# Fitting a minibinder to a GAF and ANTAR domain-containing protein

This site poses a problem of mixed chemistry: hydrophobic side chains lie among acids and arginines, on helices bordered by loops. A binder has to cover the greasy surface without burying charges that have no partner. The target was a GAF and ANTAR domain-containing protein from Actinomycetes, and the binder had 64 residues. All structures here were modeled, and every verdict on binding is a prediction drawn from those models, not a measurement.

Target sequence: MSIGEPTTRTSPRSDRSPDPAGAGLQDLALDTADVQEFLDRLVVLTAEALDGRVSAGITLARARREVTVASSDPSTSRYDELQYGLNEGPCLTALRAGTEVLVPDLASEDRFPSYREHALPLGLRSCLAVPLAGDDRAAGALNMYSREPGTFDEATIAVARQFAGEAARALRLAMRLAQQAELTDQLRTALGSRAVIDQAIGVIMAQSRCGPEAAFEVLRTASQHRNAKLRDLAAEIVTAVALTPVAAEGHDRT

Starting binder: SNARALEENFLVRFAHLYLGRFQQGKISADEARRRIRRIADRHPDSELVQFGARQFLAEIEAQA

Computed backbone of the complex, before any changes:
């Protein structure tokens, strides 16, 4: 089967397997806001693909807590949040065990008795949670909810797995982009702080005719006395001596 | 936007899912065509989605 743009020799254009580690980076200049916007649209597309019979949401695991980052409507967030509060439910199980969880009818579901008790009065009757594959463990879960029992047949689950695969790919990209941006900011902050602090130490050494350790103690003591960050005080000292301002914080906000 | 590009590429792969299911004998040619057309009809302004859908529909026609 050939899938390609009309302007190519039937070479696949969208058939290239996305490299899980970097296909989006190679093709597009993406940032984390782009990925968030796509996830927001993906949950809506999930609901549409299933003829409006379900609502959809995406949960991330963050620092030992779970958070809903995308939701097709407010009821989805509510069904998710009950699980977080109860520490029990299909989404949490899928996330933690890395396995799909199907609840064909919540009214007869014995695995999640506290969740059943609270979610049934809110109209929930069936749900499917599909884990979003990460590098080592599930990065999150795609959660689908329905007010009717038996909504998730094999064809519906096949669609859900496709959408979960796309969400997982987008989440892995977002995590890589966030890590790269954080490392860049940390390096720029450290280099900027060191440079201006070293410059201020040099000024103090010259003005007080002292060694670098003594100059640093002068700066540190003044920082504590004024309740000011060491870098900010150093920048004031350098600016007072030089006409060229030291870049605040010393990093690009990219 | 780049988010729109991600969406369009996904929609093409989603339409392709139905071609694959037809080729595997899991759904009929009529069902596959219906699902693919619905994706295309919901995204009339996307040249990429329209082109992908047209190609997949032609493949079903050739094999049906």
């Amino acid at each position: 089967m050939s899938i390609g743009e009309p302007t190519t020799r039937t070479s696949p254009r969208s058939d290239r397997s996305p490299d899980p580690a970097g296909a989006g980076l190679q093709d597009l200049a993406l940032d984390t806001a782009d990925v968030q916007e796509f996830l927001d649209r993906l949950v809506v597309l999930t609901a549409e693909a299933l003829d409006g019979r379900v609502s959809a949401g995406i949960t991330l695991a963050r620092a030992r807590r779970e958070v809903t980052v995308a939701s097709s409507d407010p009821s989805t967030s509510r069904y998710d949040e009950l699980q977080y509060g109860l520490n029990e439910g299909p989404c949490l199980t899928a996330l933690r065990a890395g396995t799909e969880v199907l609840v064909p009818d919540l009214a007869s579901e014995d695995r999640f008795p506290s969740y059943r008790e609270h979610a049934l009065p809110l109209g929930l009757r069936s749900c499917l949670a599909v884990p979003l594959a990460g590098d080592d463990r599930a990065a999150g879960a795609l959660n689908m909810y329905s007010r009717e029992p038996g909504t998730f047949d094999e064809a519906t689950i096949a669609v859900a797995r496709q959408f979960a695969g796309e969400a997982a790919r987008a989440l892995r990209l977002a995590m890589r982009l966030a890590q790269q941006a954080e490392l860049t900011d940390q390096l720029r902050t450290a280099l900027g702080s060191r440079a201006v602090i070293d410059q201020a130490i040099g000024v103090i050494m010259a003005q007080s005719r002292c060694g670098p350790e003594a100059a640093f103690e002068v700066l540190r003591t003044a920082s504590q006395h004024r309740n000011a960050k060491l870098r900010d005080l150093a920048a004031e000292i350098v600016t007072a001596v030089a006409l060229t301002p030291v870049a605040a914080e010393g990093h690009d906000r990219t | 936007s780049n988010a729109r590009a991600l969406e369009e590429n996904f929609l093409v792969r989603f339409a392709h899912l139905y071609l694959g299911r037809f080729q595997q004998g899991k759904i009929s040619a009529d069902e596959a065509r219906r699902r693919i057309r619905r994706i295309a009809d919901r995204h009339p302004d996307s040249e990429l989605v329209q082109f992908g859908a047209r190609q997949f529909l032609a493949e079903i026609e050739a094999q049906a």

Each trial put one mutation into the parent sequence, meaning the best binder up to that point.

## Helix 2 and its neighbor, helix 1

When introduced into the starting binder, R42M was predicted to impair binding. It traded a charge on helix 2 for a flexible hydrophobic chain. Neither version docked convincingly, so no contact could be blamed.

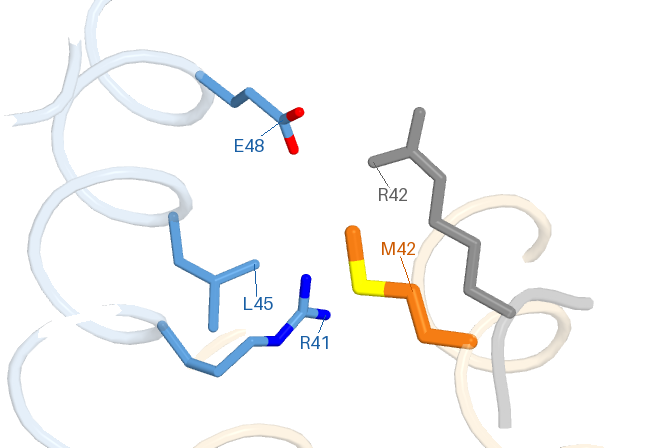
R42M near target R41, L45 and E48, with the old binder laid onto the new pose, the old side chain gray, the new one orange and target residues blue. Dashes in these pictures mark polar contacts in a single prediction; the description keeps to bonds found in a majority of the models.

Basically, R38Y pushed predicted binding downward. An aromatic ring replaced another helix 2 arginine, but with placement uncertain before and after, the cause stayed unclear.

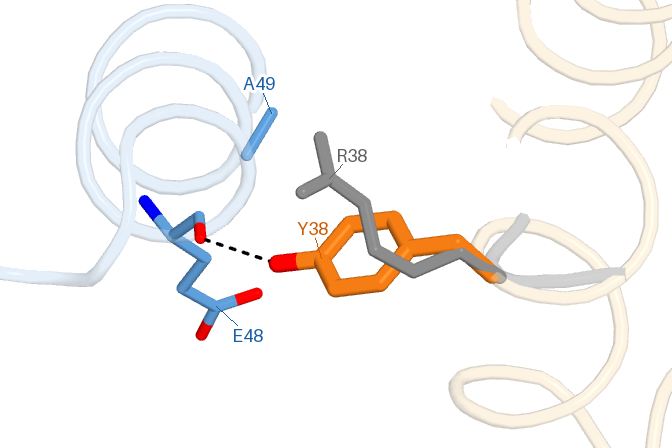
R38Y near target E48 and A49, with the old binder laid onto the new pose.

The R35V variant was expected to bind about as well as the parent sequence. Putting a small branched side chain on helix 2 left the docking unresolved, and the mutation was not kept.

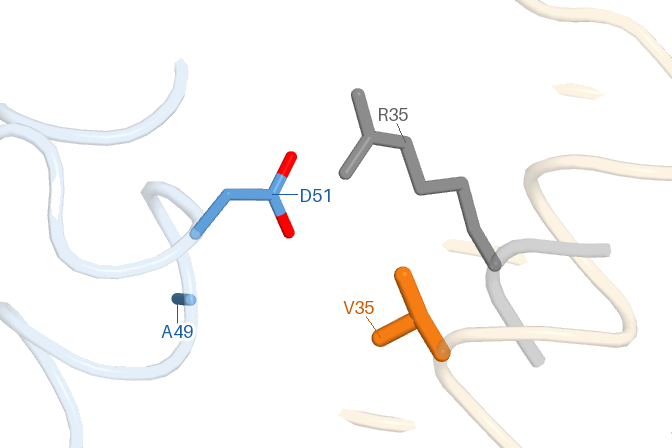
R35V near target A49 and D51.

In helix 1, F10Y was predicted to weaken binding. The added hydroxyl would be costly to bury without a partner, though there was no reliable pose in which to check that.

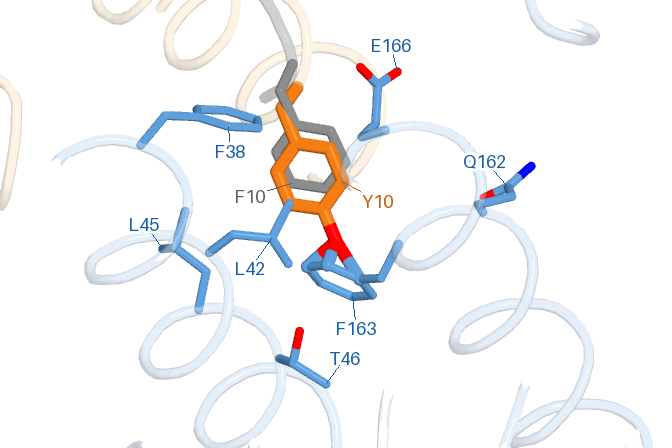
F10Y near target F38, L42, L45 and F163.

Q23W moved predicted binding upward and was carried forward. The large indole on helix 1 made no consistent target contact, so direct packing did not explain the gain. It may have steadied the binder itself. This new parent sequence did have a defined pose, which made contacts readable.

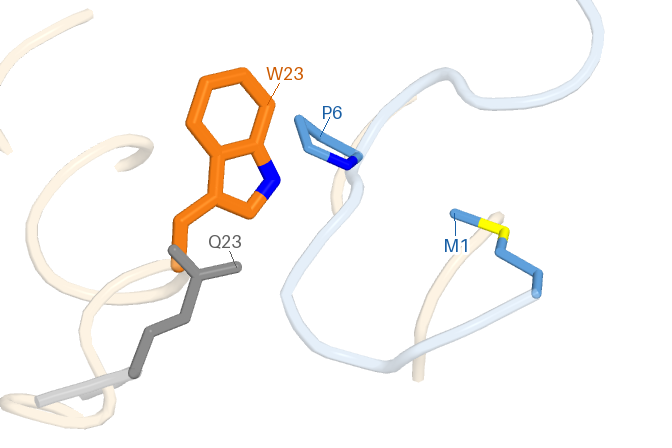
Q23W near target M1 and P6.

Tried again alongside W23, the R42M variant was predicted to bind far less avidly than the parent sequence. Binder R42 had only grazed target E48, yet with methionine the docking became unreliable. Since both backgrounds disfavored the swap, the charge may have mattered more than that light contact suggested.

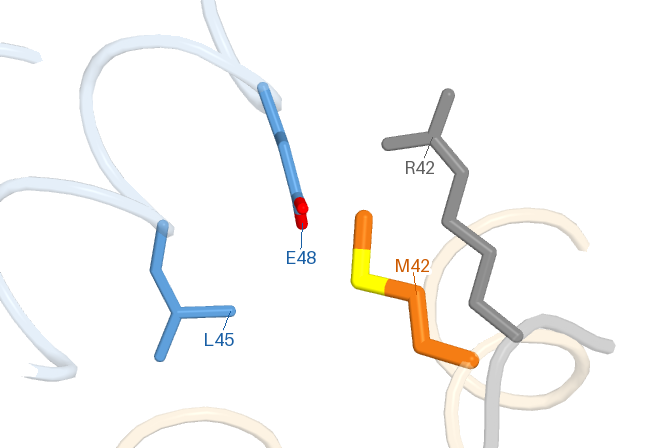
R42M near target L45 and E48, with the variant laid onto the earlier pose.

## Helix 1 and the N-terminus

When introduced into this binder, E7W was predicted to impair binding. Binder E7 had lain against target F38, R41 and L45 and formed a salt bridge with R41. Tryptophan offered more hydrophobic surface but no negative charge, and the pose became uncertain, plausibly for want of that ion pair.

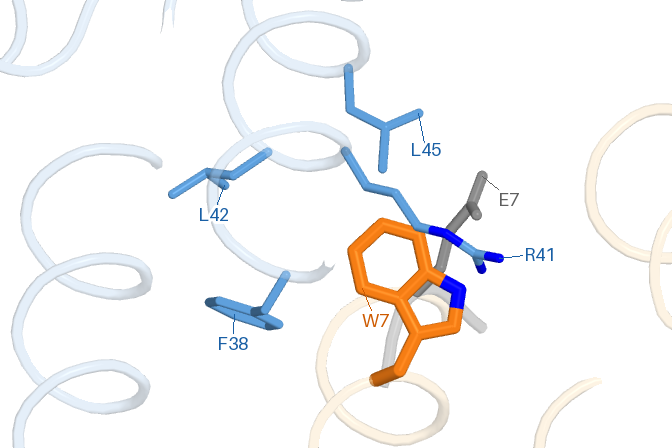
E7W near target F38, R41, L42 and L45.

R13Y pushed predicted binding sharply downward. Binder R13 had packed against target A21 and paired with E166, despite the like charge of target R169 nearby. Tyrosine left no dependable pose, suggesting that the salt bridge was worth more than any relief from repulsion.

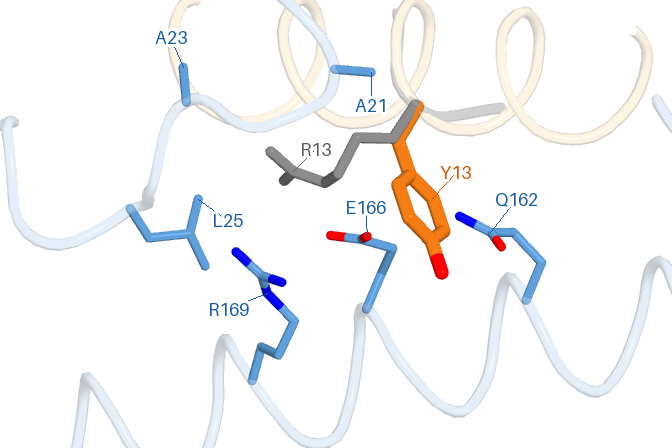
R13Y near target A21, E166 and R169, with the variant laid onto the earlier pose.

The F10N variant was expected to bind much less avidly than the parent sequence. Binder F10 had nestled among target F38, L42, L45, F163 and E166, a mostly hydrophobic patch. With a small polar amide there, the model could not place the binder securely. Together with F10Y, this suggested a preference for a fully nonpolar ring.

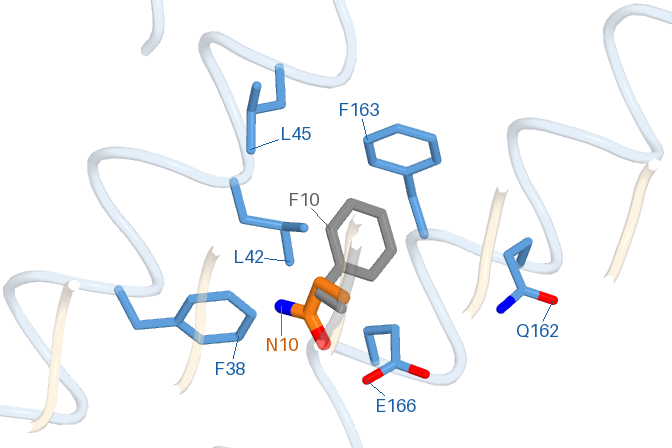
F10N near target F38, L42, L45 and F163, with the variant laid onto the earlier pose.

Introducing L6A was predicted to impair binding severely. Binder L6 had reached target L25, L28, L30 and F38. Alanine suits a helix but was probably too short to fill that greasy cluster, and the defined pose disappeared.

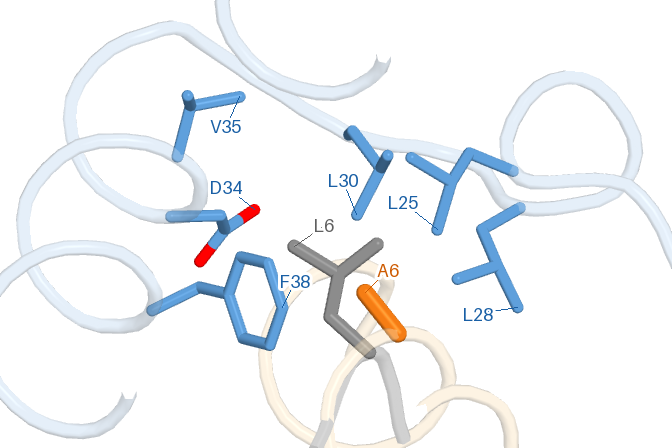
L6A near target L25, L28, L30 and F38, with the variant laid onto the earlier pose.

Basically, S1Y sent predicted binding a long way down. The binder's terminal serine had merely brushed target E37, while the tyrosine variant failed to dock convincingly. Crowding was possible, but so faint a contact did not explain so large a loss.

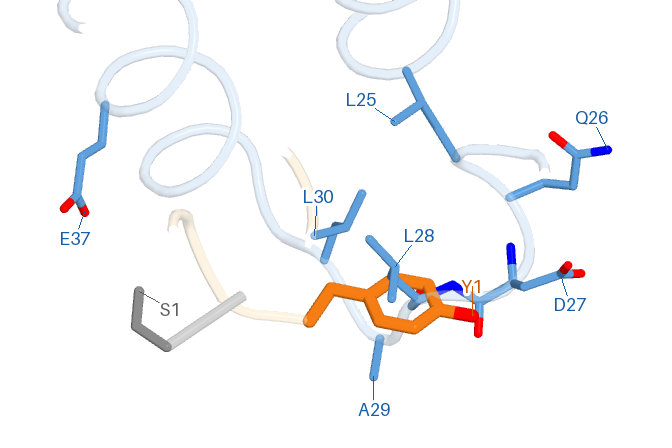
S1Y near target L28, L30 and E37, with the variant laid onto the earlier pose.

The A3S variant was expected to bind far more weakly than the parent sequence. Binder A3 had sat against target D34 and E37, and serine left the placement in doubt. Although a hydroxyl can hydrogen bond to acids, it may have disturbed a snug fit or weakened the start of the helix.

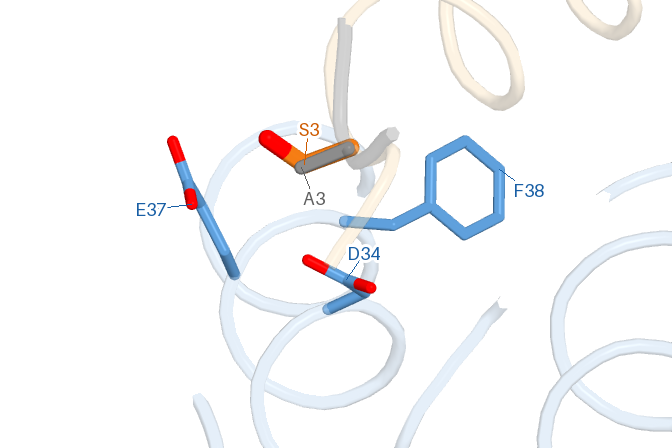
A3S near target D34, E37 and F38, with the variant laid onto the earlier pose.

## Helix 3 and the loop before it

When introduced into this binder, F56Y was predicted to improve binding, and it joined W23 in the parent sequence. On helix 3, F56 had made no lasting target contact, whereas Y56 just reached target P20. Binder N9 also began packing against target A21. The slightly longer side chain may have helped settle the binder against that target loop.

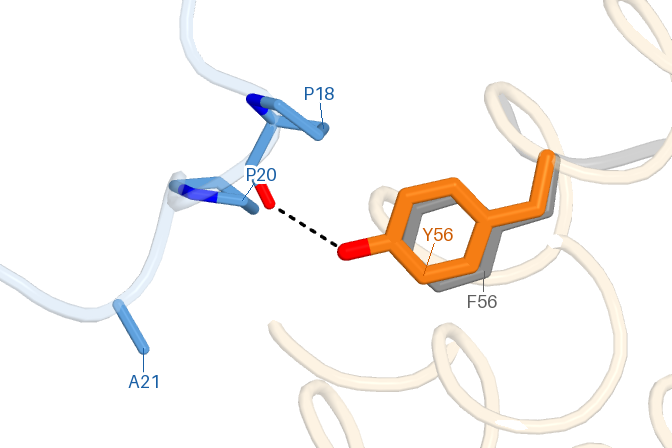
F56Y near target P18, P20 and A21.

H43R pushed predicted binding downward. The binder's loop histidine had lightly touched target R41 and L45, and arginine kept neither contact. Binder R13 gained packing with target A21, and binder R42 with target L45, but the variant still fell behind. A positive charge near target R41 may have been unwelcome.

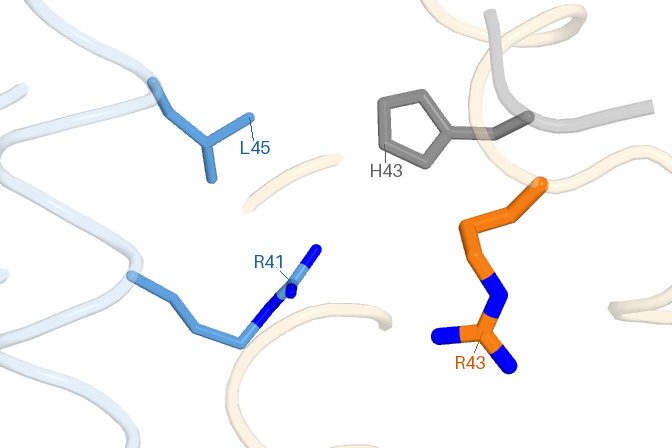
H43R near target R41 and L45.

The Y56G variant was predicted to bind less avidly than the parent sequence. The touch on target P20 vanished, the binder shifted, and its N9 came away from target A21. Both contacts gained with tyrosine were thus lost, supporting a role for its reach, although glycine could also have loosened helix 3.

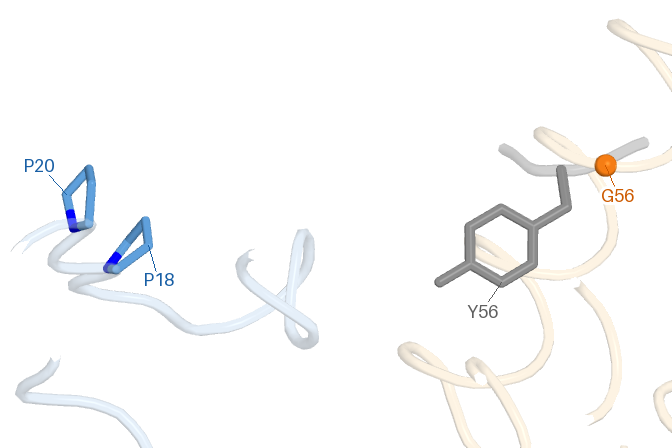
Y56G near target P18 and P20.

## Along helix 1

Putting E7L into the binder was predicted to impair binding greatly. Leucine might have suited target F38 and L45, but it could not replace the glutamate's salt bridge to target R41, and no trustworthy pose remained. Hydrophobic replacements of different sizes had now both lost, pointing to the charge as the important feature.

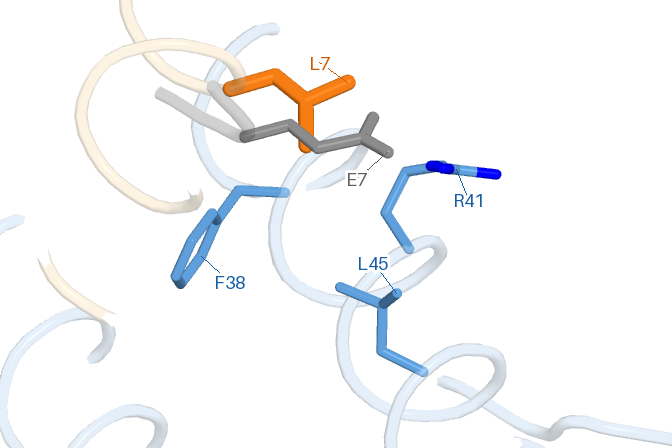
E7L near target F38, R41 and L45.

Basically, L17F pushed predicted binding strongly upward, and it was kept. Binder L17 had packed only against target Q162, while F17 spread across A158, V159 and Q162. Binder F14 also gained contact with target Q162. The broad ring probably covered this helical surface better than leucine and helped seat its aromatic neighbor.

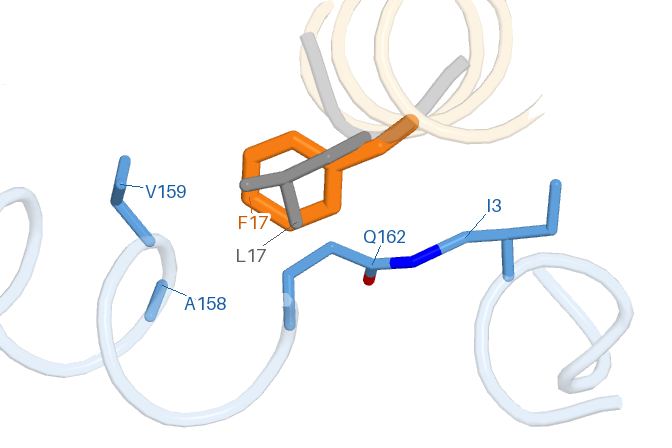
L17F near target A158, V159 and Q162.

The G20L variant was expected to bind far less avidly than the parent sequence. Neither residue made steady target contact. Binder F10 picked up packing with target L45, but binder R38 lost its hydrogen bond to the backbone of target A49. The extra bulk may have acted indirectly, by nudging the binder's helices.

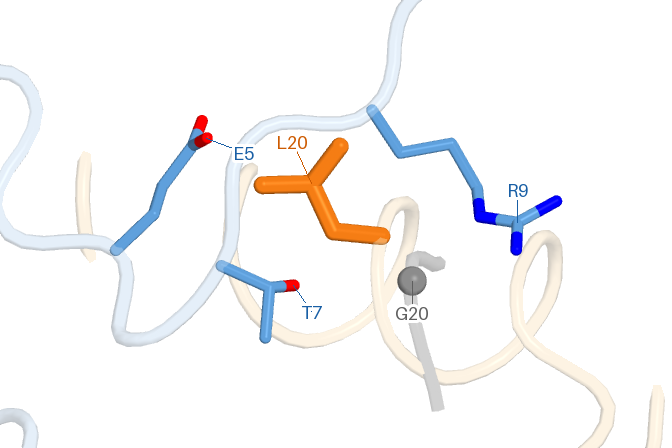
G20L near target E5, T7 and R9.

## What this target wants from a binder

The best design was L17F/Q23W/F56Y, with a confidently modeled interface and predicted binding far better than at the start.

Final binder: SNARALEENFLVRFAHFYLGRFWQGKISADEARRRIRRIADRHPDSELVQFGARQYLAEIEAQA

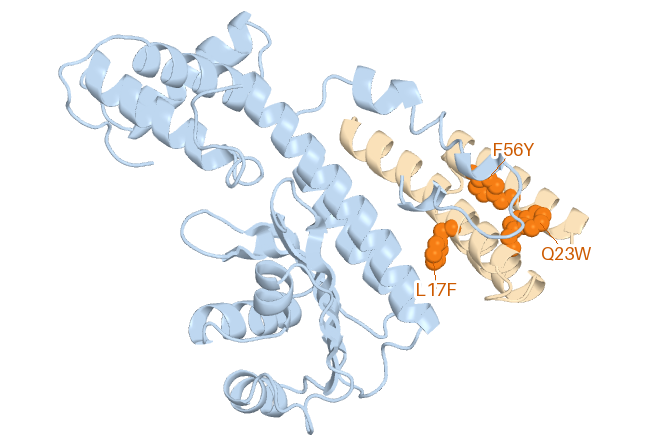
The whole final complex, with the target pale blue, the binder pale orange and side chains that differ from the start as orange spheres.

The predictions favored a hydrophobic stripe along binder helix 1: leucine at 6 for target L25, L30 and F38, phenylalanine at 10 for target F38, L42 and F163, and phenylalanine at 17 for target A158, V159 and Q162. Binder F14 packed between those rings but was never varied.

Around that stripe, they favored complementary charges, with binder E7 facing target R41 and binder R13 facing target E166. In the final model, binder R35 and R38 also paired with target D51. Binder N2 hydrogen bonded to target D34, binder R21 paired with target E154, and binder E59 with target R13, though these three positions went untested.

Tryptophan at 23 and tyrosine at 56 were favored for less certain reasons. In the final model, binder W23 packed against target R9 and hydrogen bonded to it through its own backbone, while Y56 had no steady contact.

The predictions argued against shrinking binder L6, adding polarity at 3 or 10, removing the charges at 7, 13, 38 or 42, and placing arginine at 43 or glycine at 56. They also disfavored bulk at 1 and 20, where little or no target contact did not mean freedom to mutate.